Target, a MoaD/ThiS family protein from Alphaproteobacteria: MAQEREVTLYGKLADPMGALVRVGGGEHEEPVCAVRARVAALEPRLGELLADPRVRACIDGTMATDGALVGPGHSVEFIPVVSGG

Starting design, a 92-residue minibinder: PLPPGEREREEKRRLFVKSIAYQLMFAFNDFELGEISFDEAIEKARIIIDYVGDEEIFLEALEEARRALSKLAKSQEDLARFLEEVLKLLQQ

Co-folded model of the target and the binder:
């Protein structure tokens, strides 16, 4: 069966669906932007939050851009922006 | 071992600390990449300090960020300067 990719959502990103979600594509190498799009499709409010380009990503604890490649079995984390107002 | 309710609270605290550590790491990394100035990176750290509101939690996150950045930073001198200036913000 297809392997799921584990995604961690920090801060307000966790409000719609919780801090941990799983999406398809975990058996493939794919760019972070593909993972972002798949997570965004899970829920409209989460999609709106993830559309903010200031929401950053990490691959297995390493800072990554949306173009960075996520290998099979690796996890992704999305980190919200903190703004002072 | 922690009671069940306390275990859940401790897990949430750990995730919060990790999120703050990542945000500090990105602030410094953006400076190293030339995307923001050093002063802008410090201002981001100040905003994070105010957001967290708890010195002990912030210091835990800063130490986690320091350990990660010590392996990744292009300039250890700039990292040391960043950490020093952030610590000065806490002393005010």

The target site combines strand residues, including Y10, R56, C58, E77 and I79, with loop residues, including M63 and the stretch from P80 to G84. The binder covers it with helix 1, while helix 2 reaches that last stretch. All structures and binding outcomes here are predictions from modelled interfaces, not measurements. Each mutant is compared with the parent sequence, the best design so far, which stays in place unless a mutant improves on it.

## Mutant 1: N29D

Which way does N29D shift predicted affinity?

Result: Downward; affinity likely drops. On helix 1, the acid lies against target M63 just as the amide did, and binder F26 adds contact with target I79. These contacts do not explain the loss.

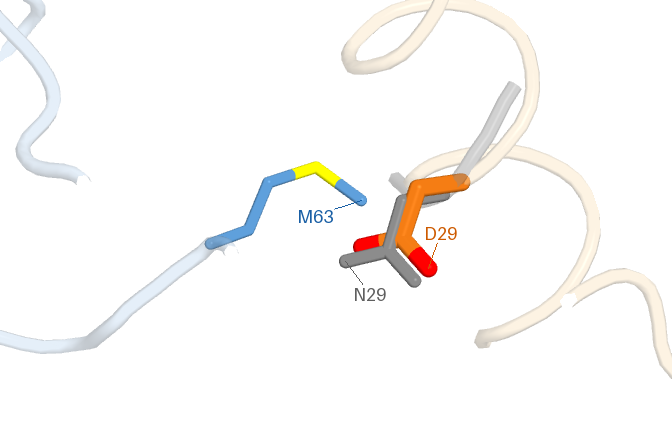
N29D beside target M63, with the old side chain gray, the new one orange and target residues blue. These views use one predicted model apiece and draw its polar contacts as dashes; the text follows the consensus of the predictions, so the two can differ.

## Mutant 2: I47F

Does I47F gain or lose predicted affinity?

Result: It loses predicted affinity. This helix 2 position touches target G84 before and after, and binder F26 picks up target I79. Glycine has no side chain, so it may offer the larger ring little extra surface.

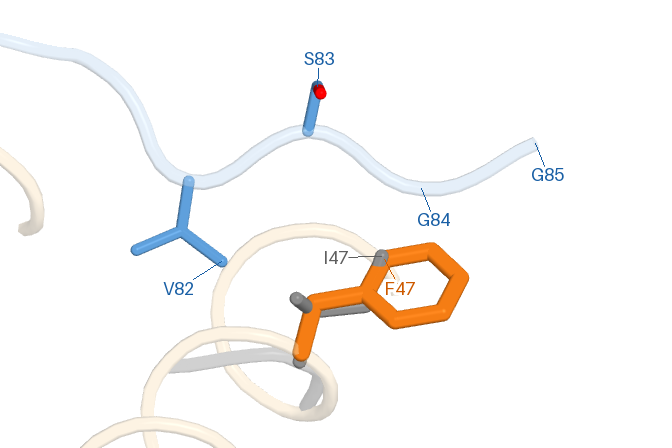
I47F near target V82, S83, G84 and G85.

## Mutant 3: K18Q/F26T

Does modelled binding drop with K18Q/F26T?

Result: Yes, it drops sharply, and no reliable pose emerges. On the parent's helix 1, K18 touches target Y10 and forms a salt bridge with target E77, while F26 covers target R56, C58 and M63. Glutamine removes the charge and threonine the ring; either could be responsible.

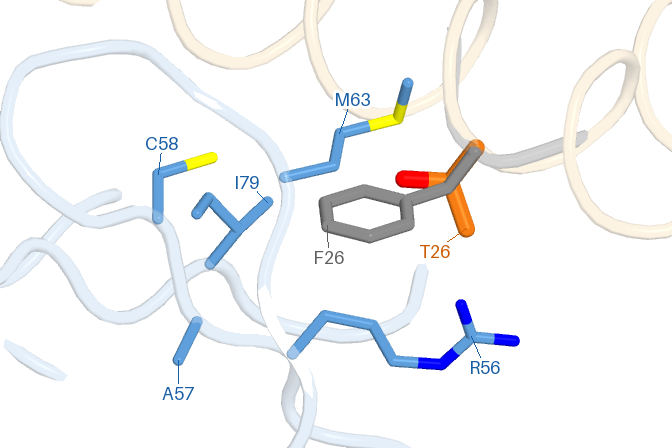
F26T laid onto the parent's pose, near target R56, C58, M63 and I79.

## Mutant 4: M25V/F26I

Where does M25V/F26I send predicted affinity?

Result: Far downward, leaving the pose uncertain. Both original helix 1 residues rest on target M63. Their replacements remain hydrophobic, but are shorter and beta-branched, which may reduce their reach and suit the helix less well.

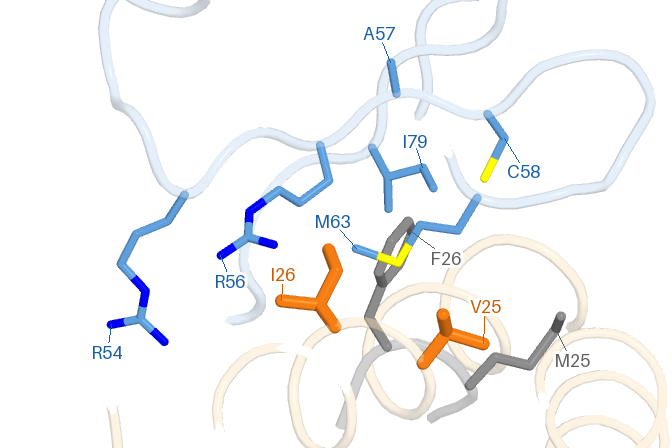
M25V/F26I near target R56, C58, M63 and I79.

## Mutant 5: N29Y

Is affinity expected to rise or fall with N29Y?

Result: It is expected to fall. Tyrosine keeps the contact with target M63 and binder F26 gains target I79, but binder M25 loses M63. The ring may displace its neighbour instead of adding useful packing.

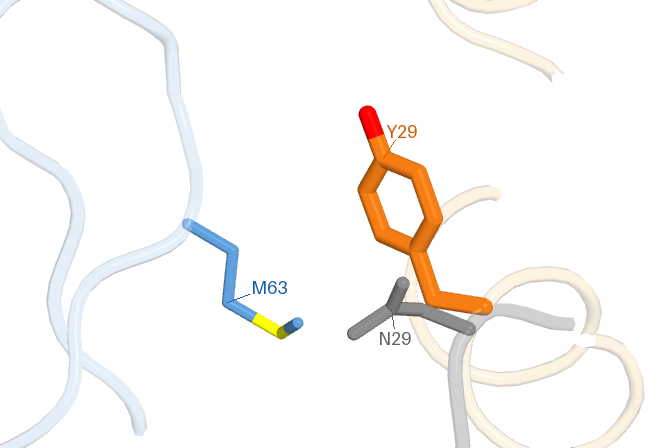
N29Y beside target M63.

## Mutant 6: L15Y/F26Y/D30E/I47L

Does L15Y/F26Y/D30E/I47L weaken predicted binding?

Result: Yes, greatly, and the model cannot place the binder with confidence. In the parent, helix 1 sets L15 against target Y10 and pairs D30 with target R56. Enlarging both, adding a hydroxyl to binder F26 and reshaping binder I47 disturbs too much to identify one cause.

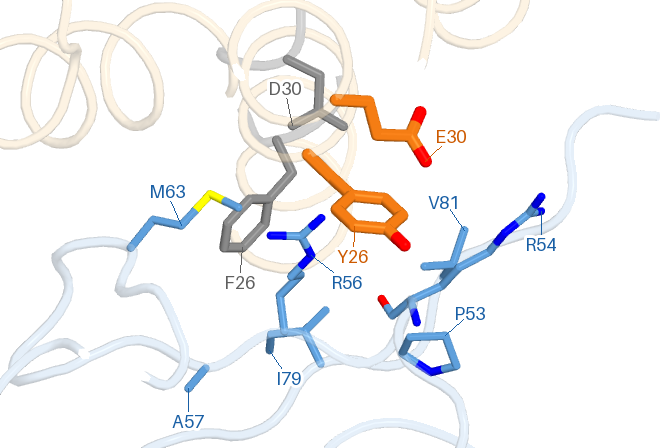
F26Y/D30E near target R54, R56, M63 and I79.

## Mutant 7: S19L/Y22F/Q23M/F26L

In which direction does S19L/Y22F/Q23M/F26L move predicted affinity?

Result: Steeply downward, with no dependable pose. On the parent's helix 1, S19 touches target Y10, Y22 hydrogen-bonds to target E77, and Q23 bonds to the backbone of target V82. The nonpolar replacements cannot make those bonds, and binder position 26 also loses its ring.

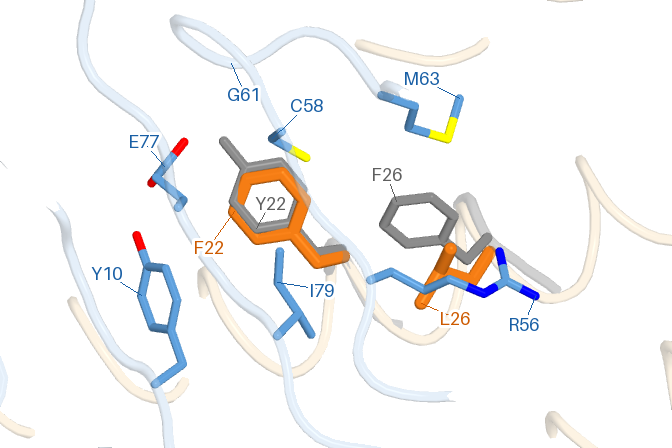
Y22F/F26L laid onto the parent's pose, near target Y10, R56, C58, M63 and E77.

## Mutant 8: F26L

Does F26L alone gain or lose modelled affinity?

Result: It loses a great deal in the model, along with any trustworthy pose. Leucine is hydrophobic too, so the patch formed by target R56, C58 and M63 seems to need phenylalanine's broad, flat ring. This change could by itself account for mutant 7.

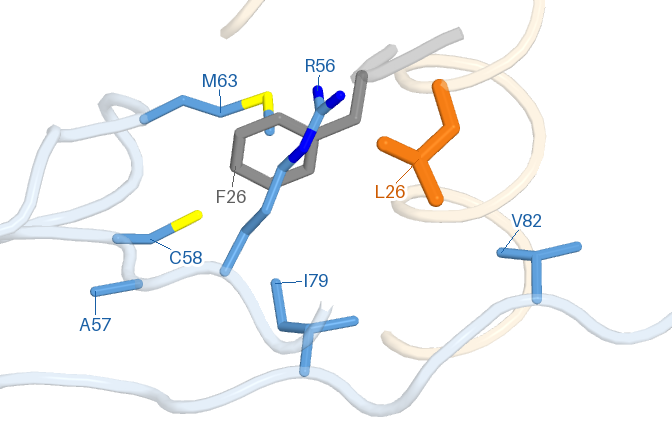
F26L near target R56, C58, M63 and I79.

## Mutant 9: Q23E

Does predicted binding drop with Q23E?

Result: Yes, it drops a long way. Glutamate still hydrogen-bonds to the backbone of target V82, but trades contact with target I79 for V81, while binder F26 gains I79. Placing a charge against this nonpolar stretch is probably costly, and glutamate cannot donate to backbone carbonyls as an amide can.

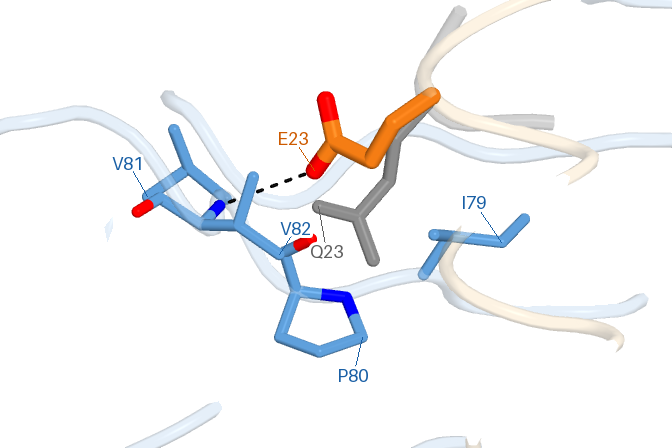
Q23E beside target I79, P80, V81 and V82.

## Mutant 10: K18E/N29F

Which way does K18E/N29F push expected affinity?

Result: Downward; affinity likely plunges, and the pose is unresolved. Reversing the charge of binder K18 would turn attraction to target E77 into repulsion. The new ring near target M63 may also contribute.

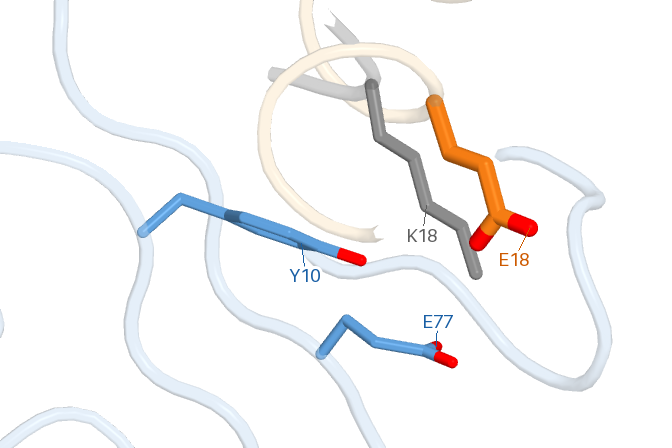
K18E near target Y10 and E77.

## Mutant 11: K18R/Q23K/D30M/I48V

Does K18R/Q23K/D30M/I48V gain or lose predicted affinity?

Result: It loses heavily, and no convincing pose is predicted. Arginine keeps the charge at binder position 18, but lysine brings a charge to the nonpolar loop, and methionine cannot form a salt bridge with target R56. Binder I48, on helix 2, only grazes target V82 in the parent. The separate effects are unknown.

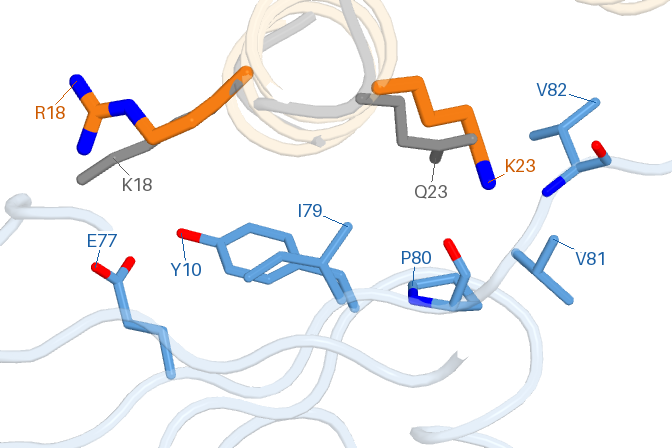
K18R/Q23K laid onto the parent's pose, near target Y10, E77 and I79 to V82.

## Mutant 12: K18Y/Q23Y/I47Y/Y51W

Does modelled binding fall with K18Y/Q23Y/I47Y/Y51W?

Result: Yes, it falls steeply, and the binder's placement is unreliable. The parent's Y51, on helix 2, already lies against target V82. Bulkier aromatics at binder positions 23, 47 and 51 may crowd that loop, while K18Y gives up the charge facing target E77.

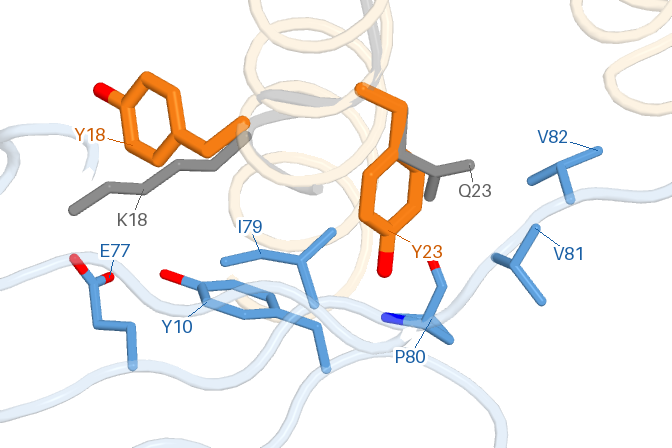
K18Y/Q23Y laid onto the parent's pose, near target Y10, E77 and I79 to V82.

## Mutant 13: D30Q/I47Y

How does D30Q/I47Y shift predicted affinity?

Result: Strongly downward, with the pose in doubt. Glutamine removes the charge that pairs with target R56, and tyrosine adds bulk by target G84. A ring there is also unfavorable in mutant 2, so the salt bridge may not be the whole explanation.

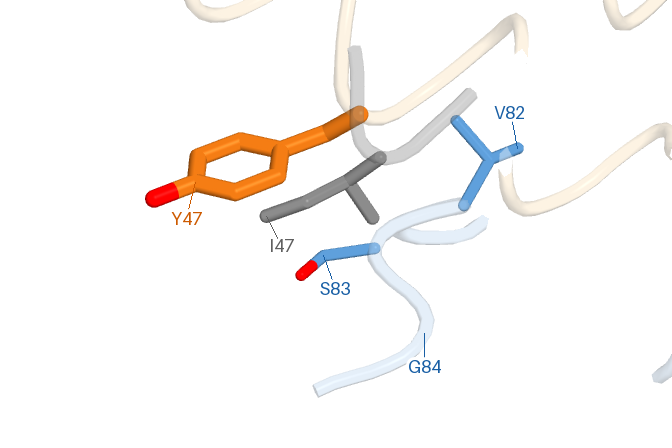
I47Y near target V82, S83 and G84.

## Mutant 14: L15K/Q23H/F26H/I47L

Is L15K/Q23H/F26H/I47L expected to gain or lose affinity?

Result: It is expected to lose much of it, and no firm pose emerges. Lysine replaces a nonpolar partner of target Y10, and both binder contacts with the V82–G84 stretch at positions 23 and 47 change shape. Histidine gives binder position 26 a smaller, more polar ring, a plausible but untested cause.

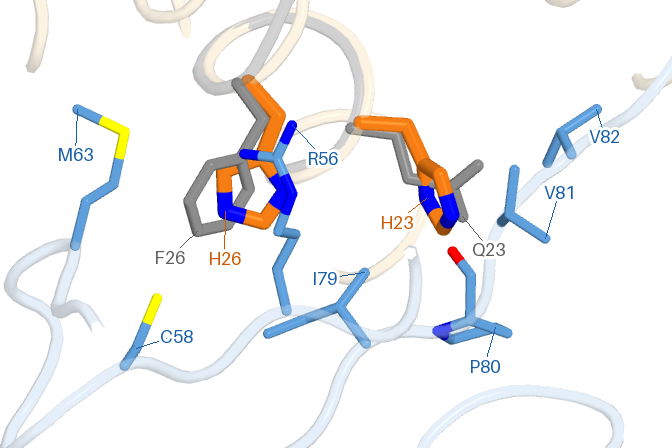
Q23H/F26H laid onto the parent's pose, near target R56, C58, M63 and I79 to V82.

## Mutant 15: F16K/S19N

Does F16K/S19N lower predicted binding?

Result: No, it climbs, and this mutant becomes the parent sequence. On helix 1, N19 keeps serine's contact with target Y10 and also reaches target P80. Binder position 16 has no consistent target contact either way. The added reach may help, but neither change is tested alone.

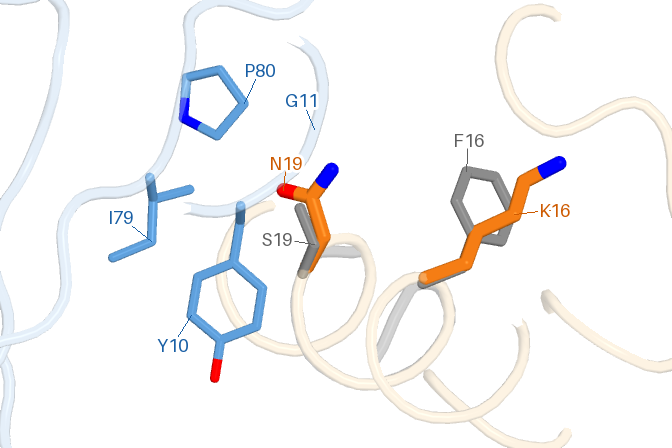
F16K/S19N near target Y10, G11, I79 and P80.

## Mutant 16: Q23N

Which way does Q23N shift predicted affinity?

Result: Upward; affinity likely rises, and the change is carried forward. In the current parent, Q23 touches target I79 and V82 and hydrogen-bonds to the backbone of target P80. N23 bonds to the backbones of both P80 and V82, and touches V81 and V82.

Binder N19 also gains a hydrogen bond to the P80 backbone, and binder I20 and I48 settle against V82. The shorter, still neutral amide appears to let the loop nestle closer.

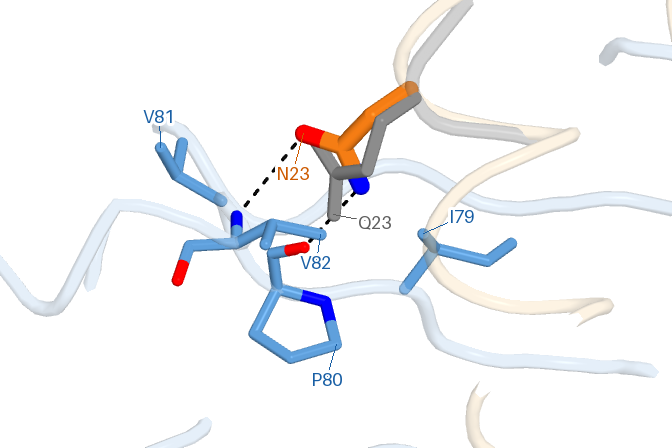
Q23N beside target I79, P80, V81 and V82.

## Mutant 17: N29D/L33K/I42L/V52L

Does N29D/L33K/I42L/V52L gain or lose predicted affinity?

Result: It gains predicted affinity, and all four changes are kept. D29 stays against target M63. Binder positions 33 (helix 1) and 42 (helix 2) make no lasting target contact, and V52L on helix 2 gives up a faint touch on target V82. The contacts do not explain the gain, and N29D alone is unfavorable in the earlier parent, so no single change earns the credit.

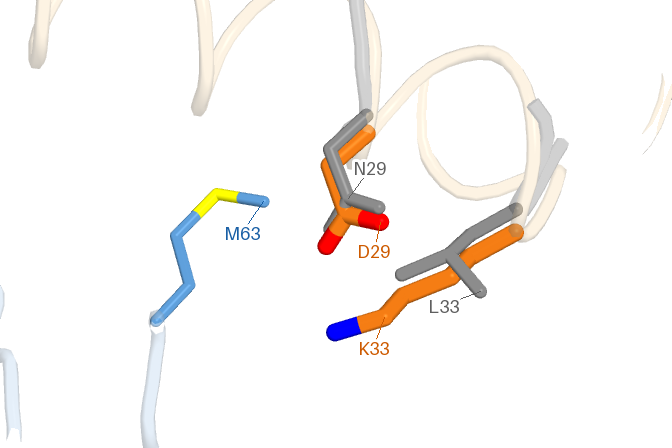
N29D/L33K, with target M63 shown.

## What the target wants

The best design overall carries F16K/S19N/Q23N/N29D/L33K/I42L/V52L. It is predicted to bind far better than the starting design, with a confidently modelled interface.

Final sequence: PLPPGEREREEKRRLKVKNIAYNLMFAFDDFEKGEISFDEALEKARIIIDYLGDEEIFLEALEEARRALSKLAKSQEDLARFLEEVLKLLQQ

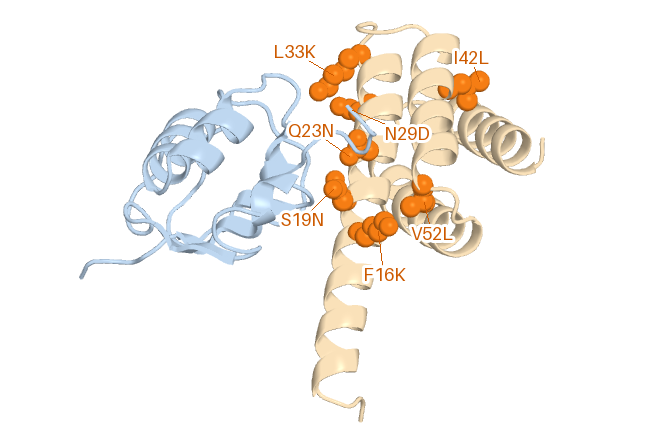
The final complex, with the target pale blue, the binder pale orange and side chains that differ from the start as orange spheres.

The predictions favor phenylalanine at binder position 26, over target R56, C58 and M63. Every mutant replacing it fares far worse, though only leucine is tested alone. They also favor short, neutral amides at binder positions 19 and 23, hydrogen-bonding to the backbone of the target's P80–V82 loop, with binder I20, I48 and Y51 packed around V82. The evidence is most direct for N23.

The best model also keeps binder K18 and Y22 paired with target E77, binder D30 with target R56, binder L15 against target Y10, and binder M25 against target M63. These charged, hydrogen-bonding and nonpolar partners look worth preserving, although none is changed in isolation. The predictions discourage a charge at binder position 23 and aromatic bulk at positions 29 and 47.